# Side-chain changes in a nanobody designed against a bacterial nucleotidyltransferase domain

The target is a bacterial PII-uridylyltransferase/glutamine-synthetase adenylyltransferase domain-containing protein.

Target sequence: MPENLAEEIYRLRQRMEKELGKENDQHRNIKTGRGGMVDVEFIAQYLQLKHGKGRPDLQCRNTLDALAVLQSESLISEKDYETLSTGYKFLRRLENKLRLVHDQSVNELTADSAYLKKLARHLGYKESSGHPEQLFQQEYAARTQAIREAFNRILSCSENA

Starting nanobody, numbered sequentially along the chain: EVQLQESGGGLVQAGGSLRLSCAASGRTLYIRAMGWFRQAPGKEREFVAEIRVIGGITYYADSVKGRFTISRDNAKNTVYLQMNSLKPEDTAVYYCAARLLGSGGDYYWGQGTQVTVSS

Folding the sequences together gives this model.
Amino acid sequence: MPENLAEEIYRLRQRMEKELGKENDQHRNIKTGRGGMVDVEFIAQYLQLKHGKGRPDLQCRNTLDALAVLQSESLISEKDYETLSTGYKFLRRLENKLRLVHDQSVNELTADSAYLKKLARHLGYKESSGHPEQLFQQEYAARTQAIREAFNRILSCSENA
Amino acid sequence: EVQLQESGGGLVQAGGSLRLSCAASGRTLYIRAMGWFRQAPGKEREFVAEIRVIGGITYYADSVKGRFTISRDNAKNTVYLQMNSLKPEDTAVYYCAARLLGSGGDYYWGQGTQVTVSS
Repeated sequence: MPENLAEEIYRLRQRMEKELGKENDQHRNIKTGRGGMVDVEFIAQYLQLKHGKGRPDLQCRNTLDALAVLQSESLISEKDYETLSTGYKFLRRLENKLRLVHDQSVNELTADSAYLKKLARHLGYKESSGHPEQLFQQEYAARTQAIREAFNRILSCSENA
Repeated sequence: EVQLQESGGGLVQAGGSLRLSCAASGRTLYIRAMGWFRQAPGKEREFVAEIRVIGGITYYADSVKGRFTISRDNAKNTVYLQMNSLKPEDTAVYYCAARLLGSGGDYYWGQGTQVTVSS
């Protein structure tokens, strides 16, 4: 196990977030942005490297399968497993809907209200609330924040560095 | 996107060796893993080997363990498949595959290179 593995992953993640995510108030990136799919994937890969020597049962190629095995071996808590697995599934579903709305691979969410209402309807947020785009935005923010908090805690890479 | 270019296929006698190469270009920062699948005539495409970019973890199908070795040149975004002790049942079109970060496991595919092992 490389002694600086967490630092290498964190450095690469910061580079990807800056160069590929390019998030701001008007744009979010569901894959490479803060708390996106890449955070979950790096957590799984980190834990597989940290704990995986001599453990072929931990060498799952699929991210969700890896998280399940890690949880079954008590290498992540049940709370972290729930956060990471359901958050990843949420982002995967969002990715699929974005692909259906666009004719190319699109990973960005824009802040346009009409766009977000259309997307929220396709995702199944209830029209009866009057604010399906707000419900979507609240869930997206909560899930991505929880994923990023798990990322920082699991890699032990505090933002005070 | 990512583009994959295979090379190194050919005809070899049983017991022989071949080395396949696959070079990646384009948006290579997204690459999570690169590897190889193969497809024999009339059969489904099957997993052969994969190497992760981070940490270099390797995975092999049981049918090739001990005979095939996957490796990666990080500087060139190139993976290699060293195939030793080749058997006629290894005959297939070999496809380079890349899994991208955030893709949920989806693959980008090369065009394939033929490997034929004569008895």

All structures and effects here are computed, not measured, and come from comparing predicted interfaces.

## Trial 1: I54→R

With I54→R in the binder's CDR2, predicted binding goes down sharply from the starting design, the first running best. The isoleucine packs against target I9, L12 and F42, whereas the variant has no reliable pose. A charged side chain probably suits this hydrophobic patch poorly.

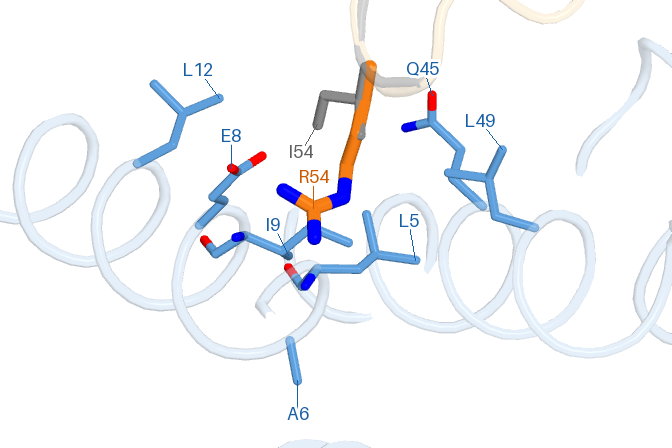
I54→R laid onto the earlier pose near target I9 and L12, with the old side chain gray, the new one orange and target residues blue. The close-ups each come from a single predicted structure, whose polar contacts are dashed; some don't hold up in repeat predictions, and the text doesn't count them.

## Trial 2: G104→L

For G104→L in CDR3, the predicted effect on binding is unfavorable. The glycine only grazes target M37, E41, Y88 and R92. The leucine variant cannot be placed with confidence, and these faint contacts do not explain the loss.

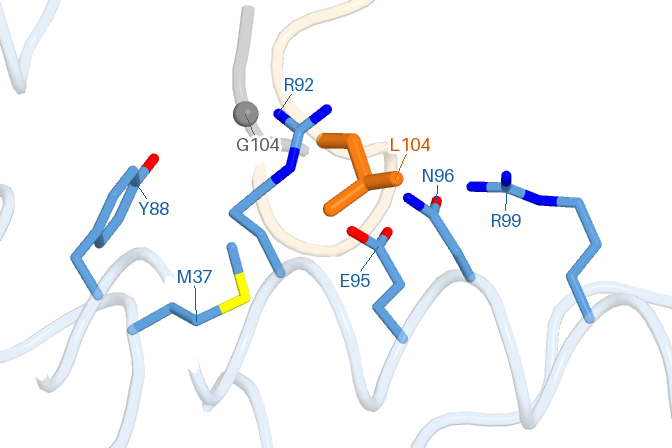
G104→L laid onto the earlier pose, beside target M37, Y88 and R92.

## Trial 3: L29→Y

The L29→Y variant's modelled grip is looser than the running best's. This CDR1 leucine rests on target M16 and L20. The variant's placement is uncertain, but a larger ring with a polar tip may fit that surface less well.

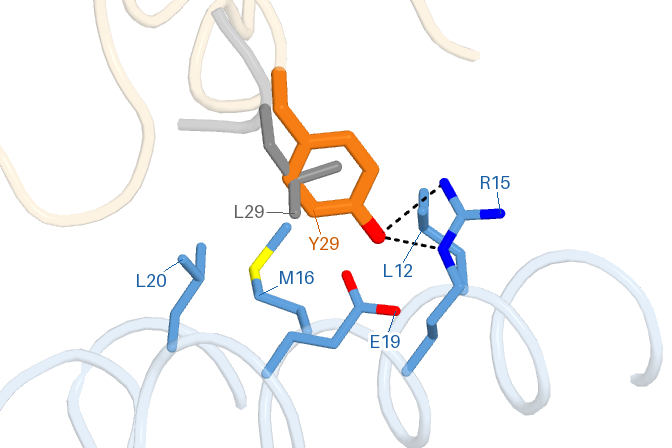
L29→Y with target R15, M16 and L20.

## Trial 4: S103→R

The S103→R variant loses predicted affinity. In CDR3, the serine's backbone hydrogen-bonds to target R92. No dependable pose emerges with arginine, whose positive charge may be unwelcome so near a target arginine.

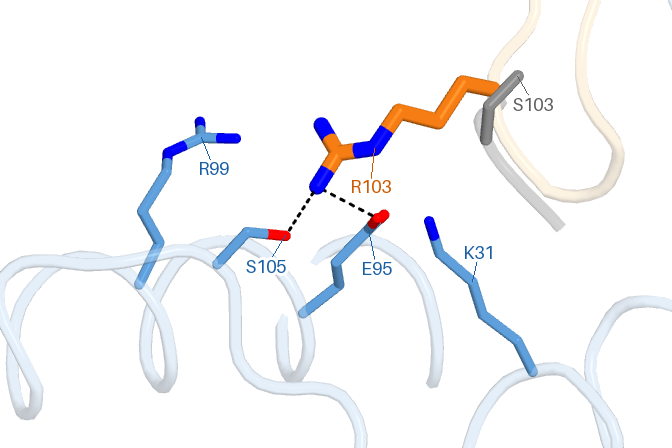
S103→R with target K31, E95 and R99.

## Trial 5: I54→Y

Carrying I54→Y, the binder is expected to bind much less readily. Isoleucine's packing on target I9, L12 and F42 gives way to an unresolved binding mode. Taken with the arginine result, this suggests that the patch prefers a compact, nonpolar side chain.

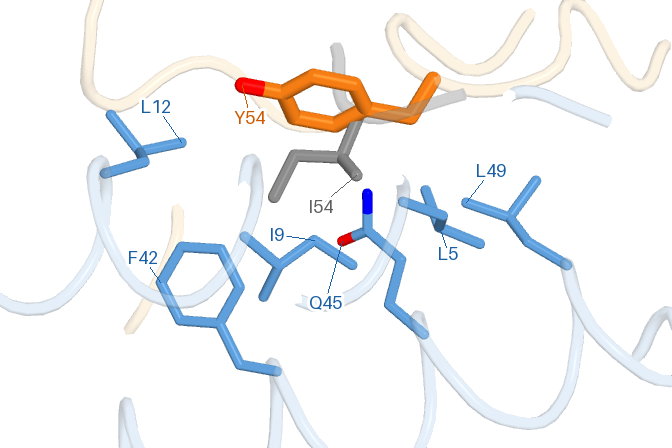
I54→Y among target I9, L12 and F42.

## Trial 6: E50→Q

Computed binding drops steeply with E50→Q. This CDR2 glutamate packs against target R61 and forms a salt bridge with it, while the variant finds no convincing pose. Glutamine keeps nearly the same shape, so the missing charge is the likely cause.

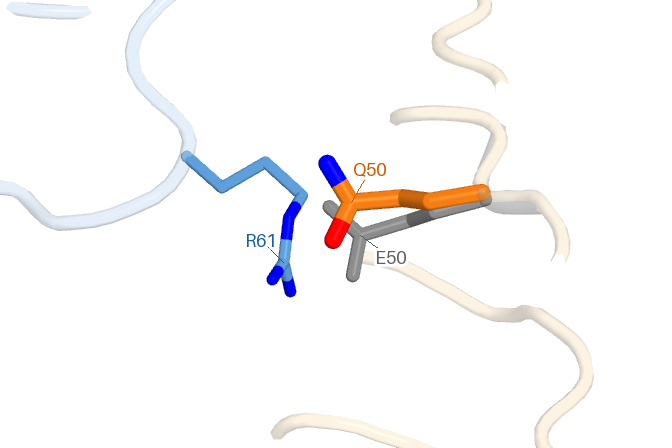
E50→Q laid onto the earlier pose, next to target R61.

## Trial 7: I57→G

The prediction for I57→G is strongly unfavorable. The CDR2 isoleucine lies against target L49, and without it the complex is poorly defined. Glycine removes the nonpolar side chain and makes the backbone more flexible, either of which could contribute.

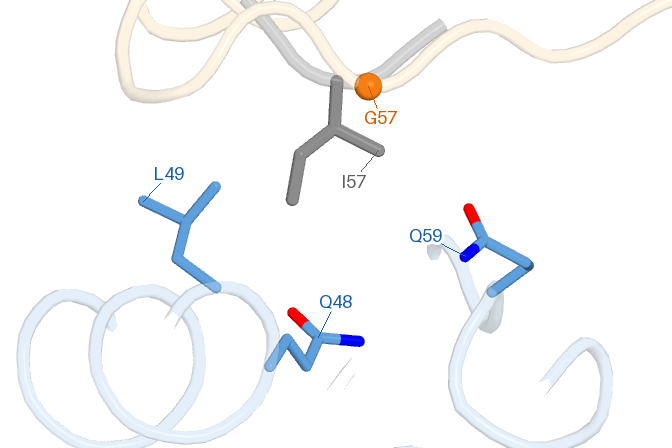
I57→G near target Q48, L49 and Q59.

## Trial 8: E50→M

The E50→M variant has a far looser predicted grip, and no trustworthy pose. Methionine could in principle pack along target R61, but it cannot form glutamate's salt bridge. Both neutral replacements therefore point to a need for negative charge here.

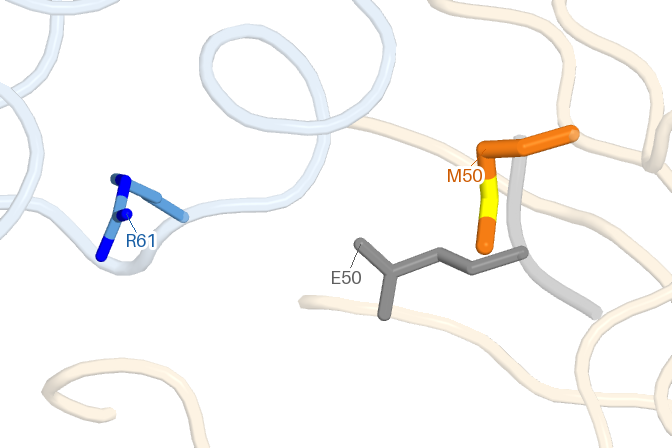
E50→M beside target R61.

## Trial 9: Y30→R

The Y30→R variant loses much of its predicted affinity. The CDR1 tyrosine packs on target L20 and T32, and how the variant sits is unclear. Arginine gives up the flat ring and may bring positive charge close to target K31.

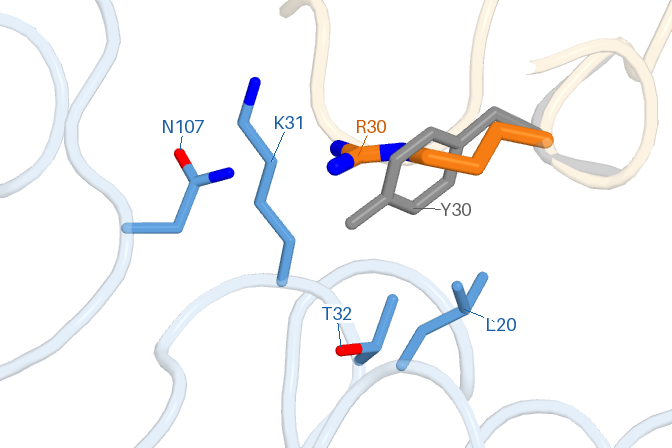
Y30→R laid onto the earlier pose, near target L20, K31 and T32.

## Trial 10: G102→W

With G102→W, the binder is predicted to bind far less readily. This CDR3 glycine hydrogen-bonds through its backbone to target K31 and E41. So close an approach probably leaves no room for tryptophan, and the variant does not settle into a clear pose.

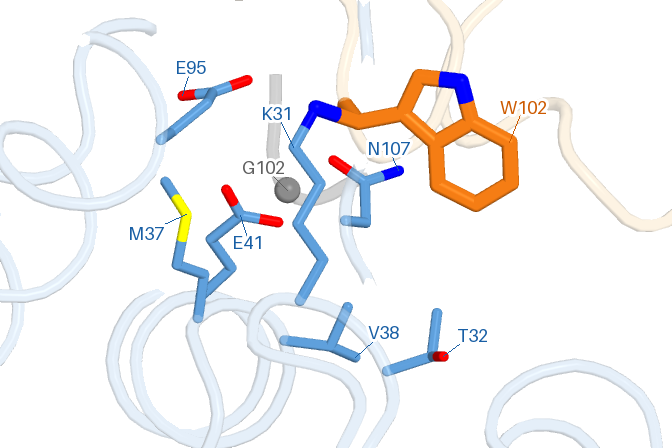
G102→W among target K31, M37, V38 and E41.

## Trial 11: R32→V

Modelled binding falls greatly with R32→V. The CDR1 arginine hydrogen-bonds to target T63 and the backbone of target R61. The variant's contacts cannot be assigned reliably, but valine is short and nonpolar, so it plausibly leaves these polar groups without a partner.

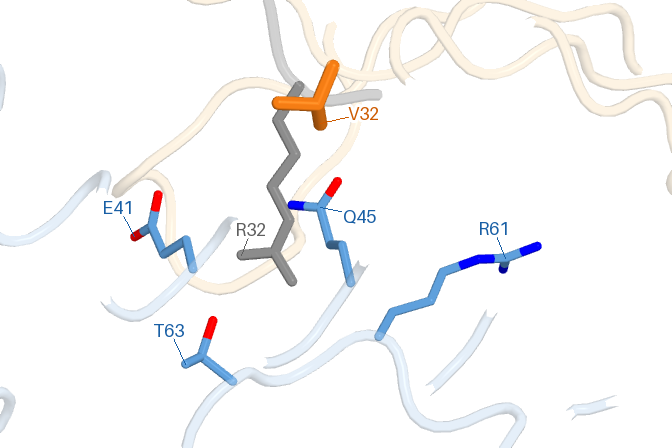
R32→V with target E41, Q45, R61 and T63.

## Trial 12: G102→M

G102→M is computed to be highly unfavorable, again with no credible pose. Even a flexible side chain seems to interfere with the backbone's approach to target K31 and E41. Alternatively, the loop may need a conformation that only glycine adopts easily.

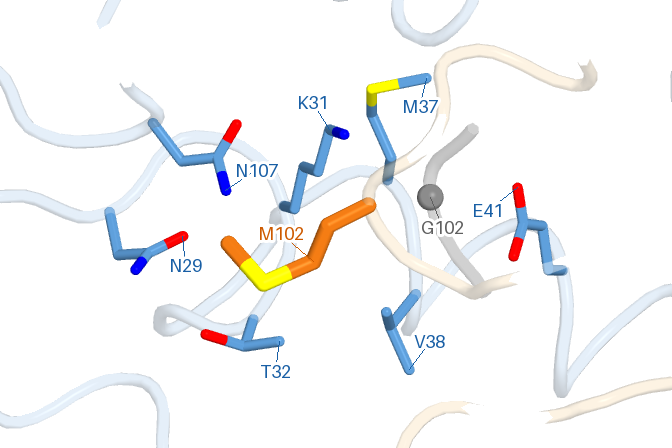
G102→M laid onto the earlier pose, by target K31, V38 and E41.

## Trial 13: G105→D

The G105→D variant's predicted grip is tighter than before. The CDR3 glycine has no steady contact with the target, whereas aspartate hydrogen-bonds to target N62. Binder R32 also gains a salt bridge with target E41, so the benefit may be partly indirect. This variant becomes the running best.

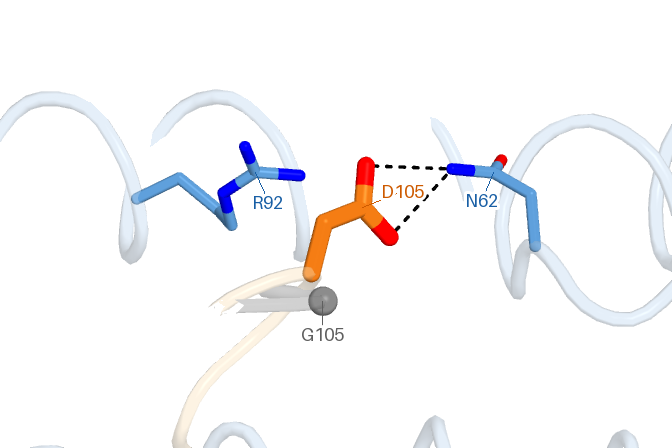
G105→D with target N62 and R92.

## Trial 14: G55→A

The G55→A variant loses computed affinity relative to the new running best. In CDR2, the glycine brushes target L49, while alanine brushes target P2 and L5 instead. Such marginal contacts do not account for the result, though the turn may favor glycine's backbone freedom.

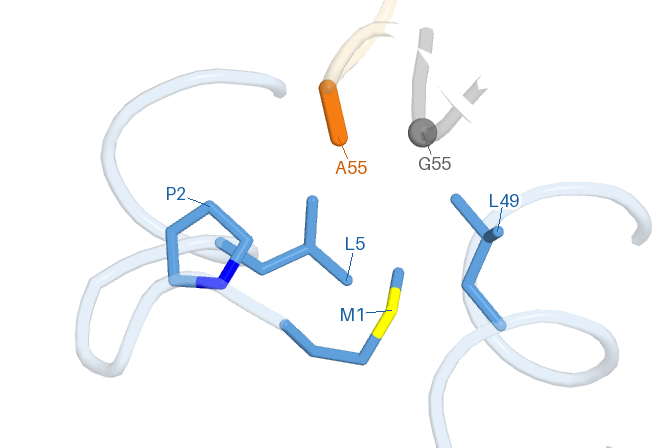
G55→A near target P2, L5 and L49.

## Trial 15: L29→I

With L29→I, the binder is expected to bind about as before. Leucine packs on target M16 in the running best, and isoleucine packs on neighboring R15 instead. Unlike tyrosine, an aliphatic residue of the same size appears to be tolerated. The running best keeps leucine.

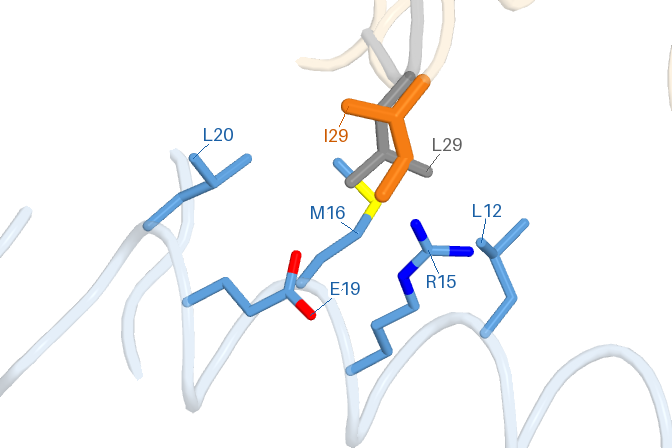
L29→I with target R15, M16 and L20.

## Trial 16: L101→W

Predicted binding goes up with L101→W. The CDR3 leucine packs against target M16, V38 and F42, and tryptophan retains these partners while also reaching E41 and Q45. The broad ring probably fills space that leucine leaves open. The change joins D105 in the running best.

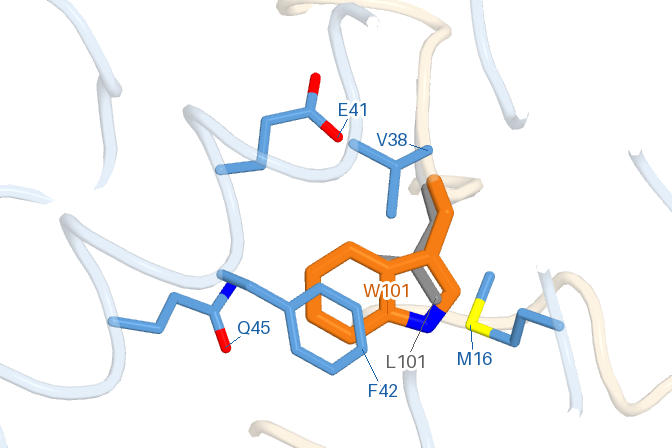
L101→W among target M16, V38, E41, F42 and Q45.

## Trial 17: R32→Q

The predicted effect of R32→Q is favorable. In the running best, the arginine forms a salt bridge with target E41 and packs on Q45, whereas glutamine hydrogen-bonds to Q45. Alongside the valine result, this suggests that the position needs a hydrogen-bonding side chain but not a charge. Glutamine may also fit better with W101, which touches the same target residues. The change is carried forward.

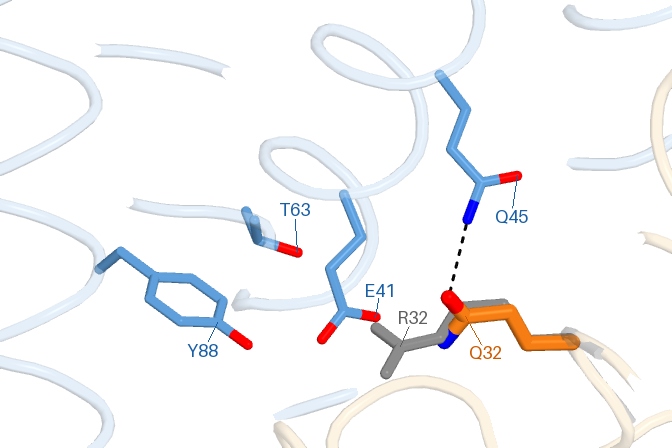
R32→Q with target E41, Q45 and T63.

## Trial 18: G104→M

The G104→M variant's modelled grip is about the same as before. Glycine lightly touches target E41, Y88 and R92, and methionine is just as peripheral, skimming N62 and R92. Binder R99 also loses its hydrogen bond to the backbone of target R61. As with leucine, added bulk brings no predicted gain, and the running best keeps glycine.

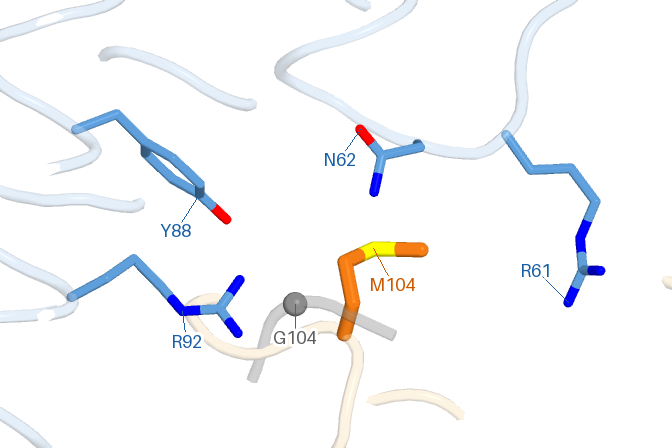
G104→M near target R61, N62, Y88 and R92.

## The final design

The best design overall combines G105→D, L101→W and R32→Q. It is predicted to bind far better than the starting nanobody, although confidence in its modelled interface is only moderate.

Final sequence: EVQLQESGGGLVQAGGSLRLSCAASGRTLYIQAMGWFRQAPGKEREFVAEIRVIGGITYYADSVKGRFTISRDNAKNTVYLQMNSLKPEDTAVYYCAARLWGSGDDYYWGQGTQVTVSS

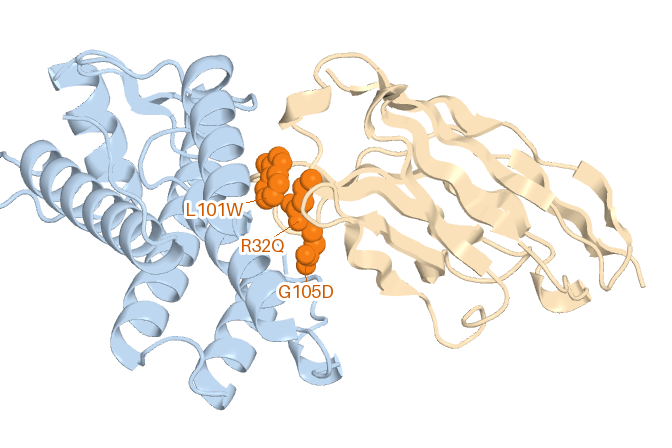
The final complex, with the target pale blue, the binder pale orange and the side chains that differ from the start as orange spheres.

## What the target wants from a binder

On the target's helices, the predictions favor nonpolar side chains sized to each site. Binder position 101 suits a tryptophan spanning target M16, V38, E41, F42 and Q45. Position 54 suits a compact isoleucine against target I9, L12 and F42, and position 57 an isoleucine against L49. Near target M16 and L20, leucine or isoleucine serves at binder position 29, with tyrosine at 30.

Around target R61, the predictions favor polar partners, above all the negative charge of binder E50. Binder F47, Y59, R99 and Y107 also contact this arginine, and binder R52 hydrogen-bonds to target Q48 and the C60 backbone, though these positions are untested. Nearby, binder D105 and Q32 supply favored hydrogen bonds to target N62 and Q45, respectively.

The predictions also favor keeping glycine at binder position 102, whose backbone meets target K31 and E41, and at 55, while bulk at 104 offers no benefit. They argue against arginine at 30, 54 or 103, tyrosine at 29 or 54, valine at 32, glycine at 57 and a neutral residue at 50.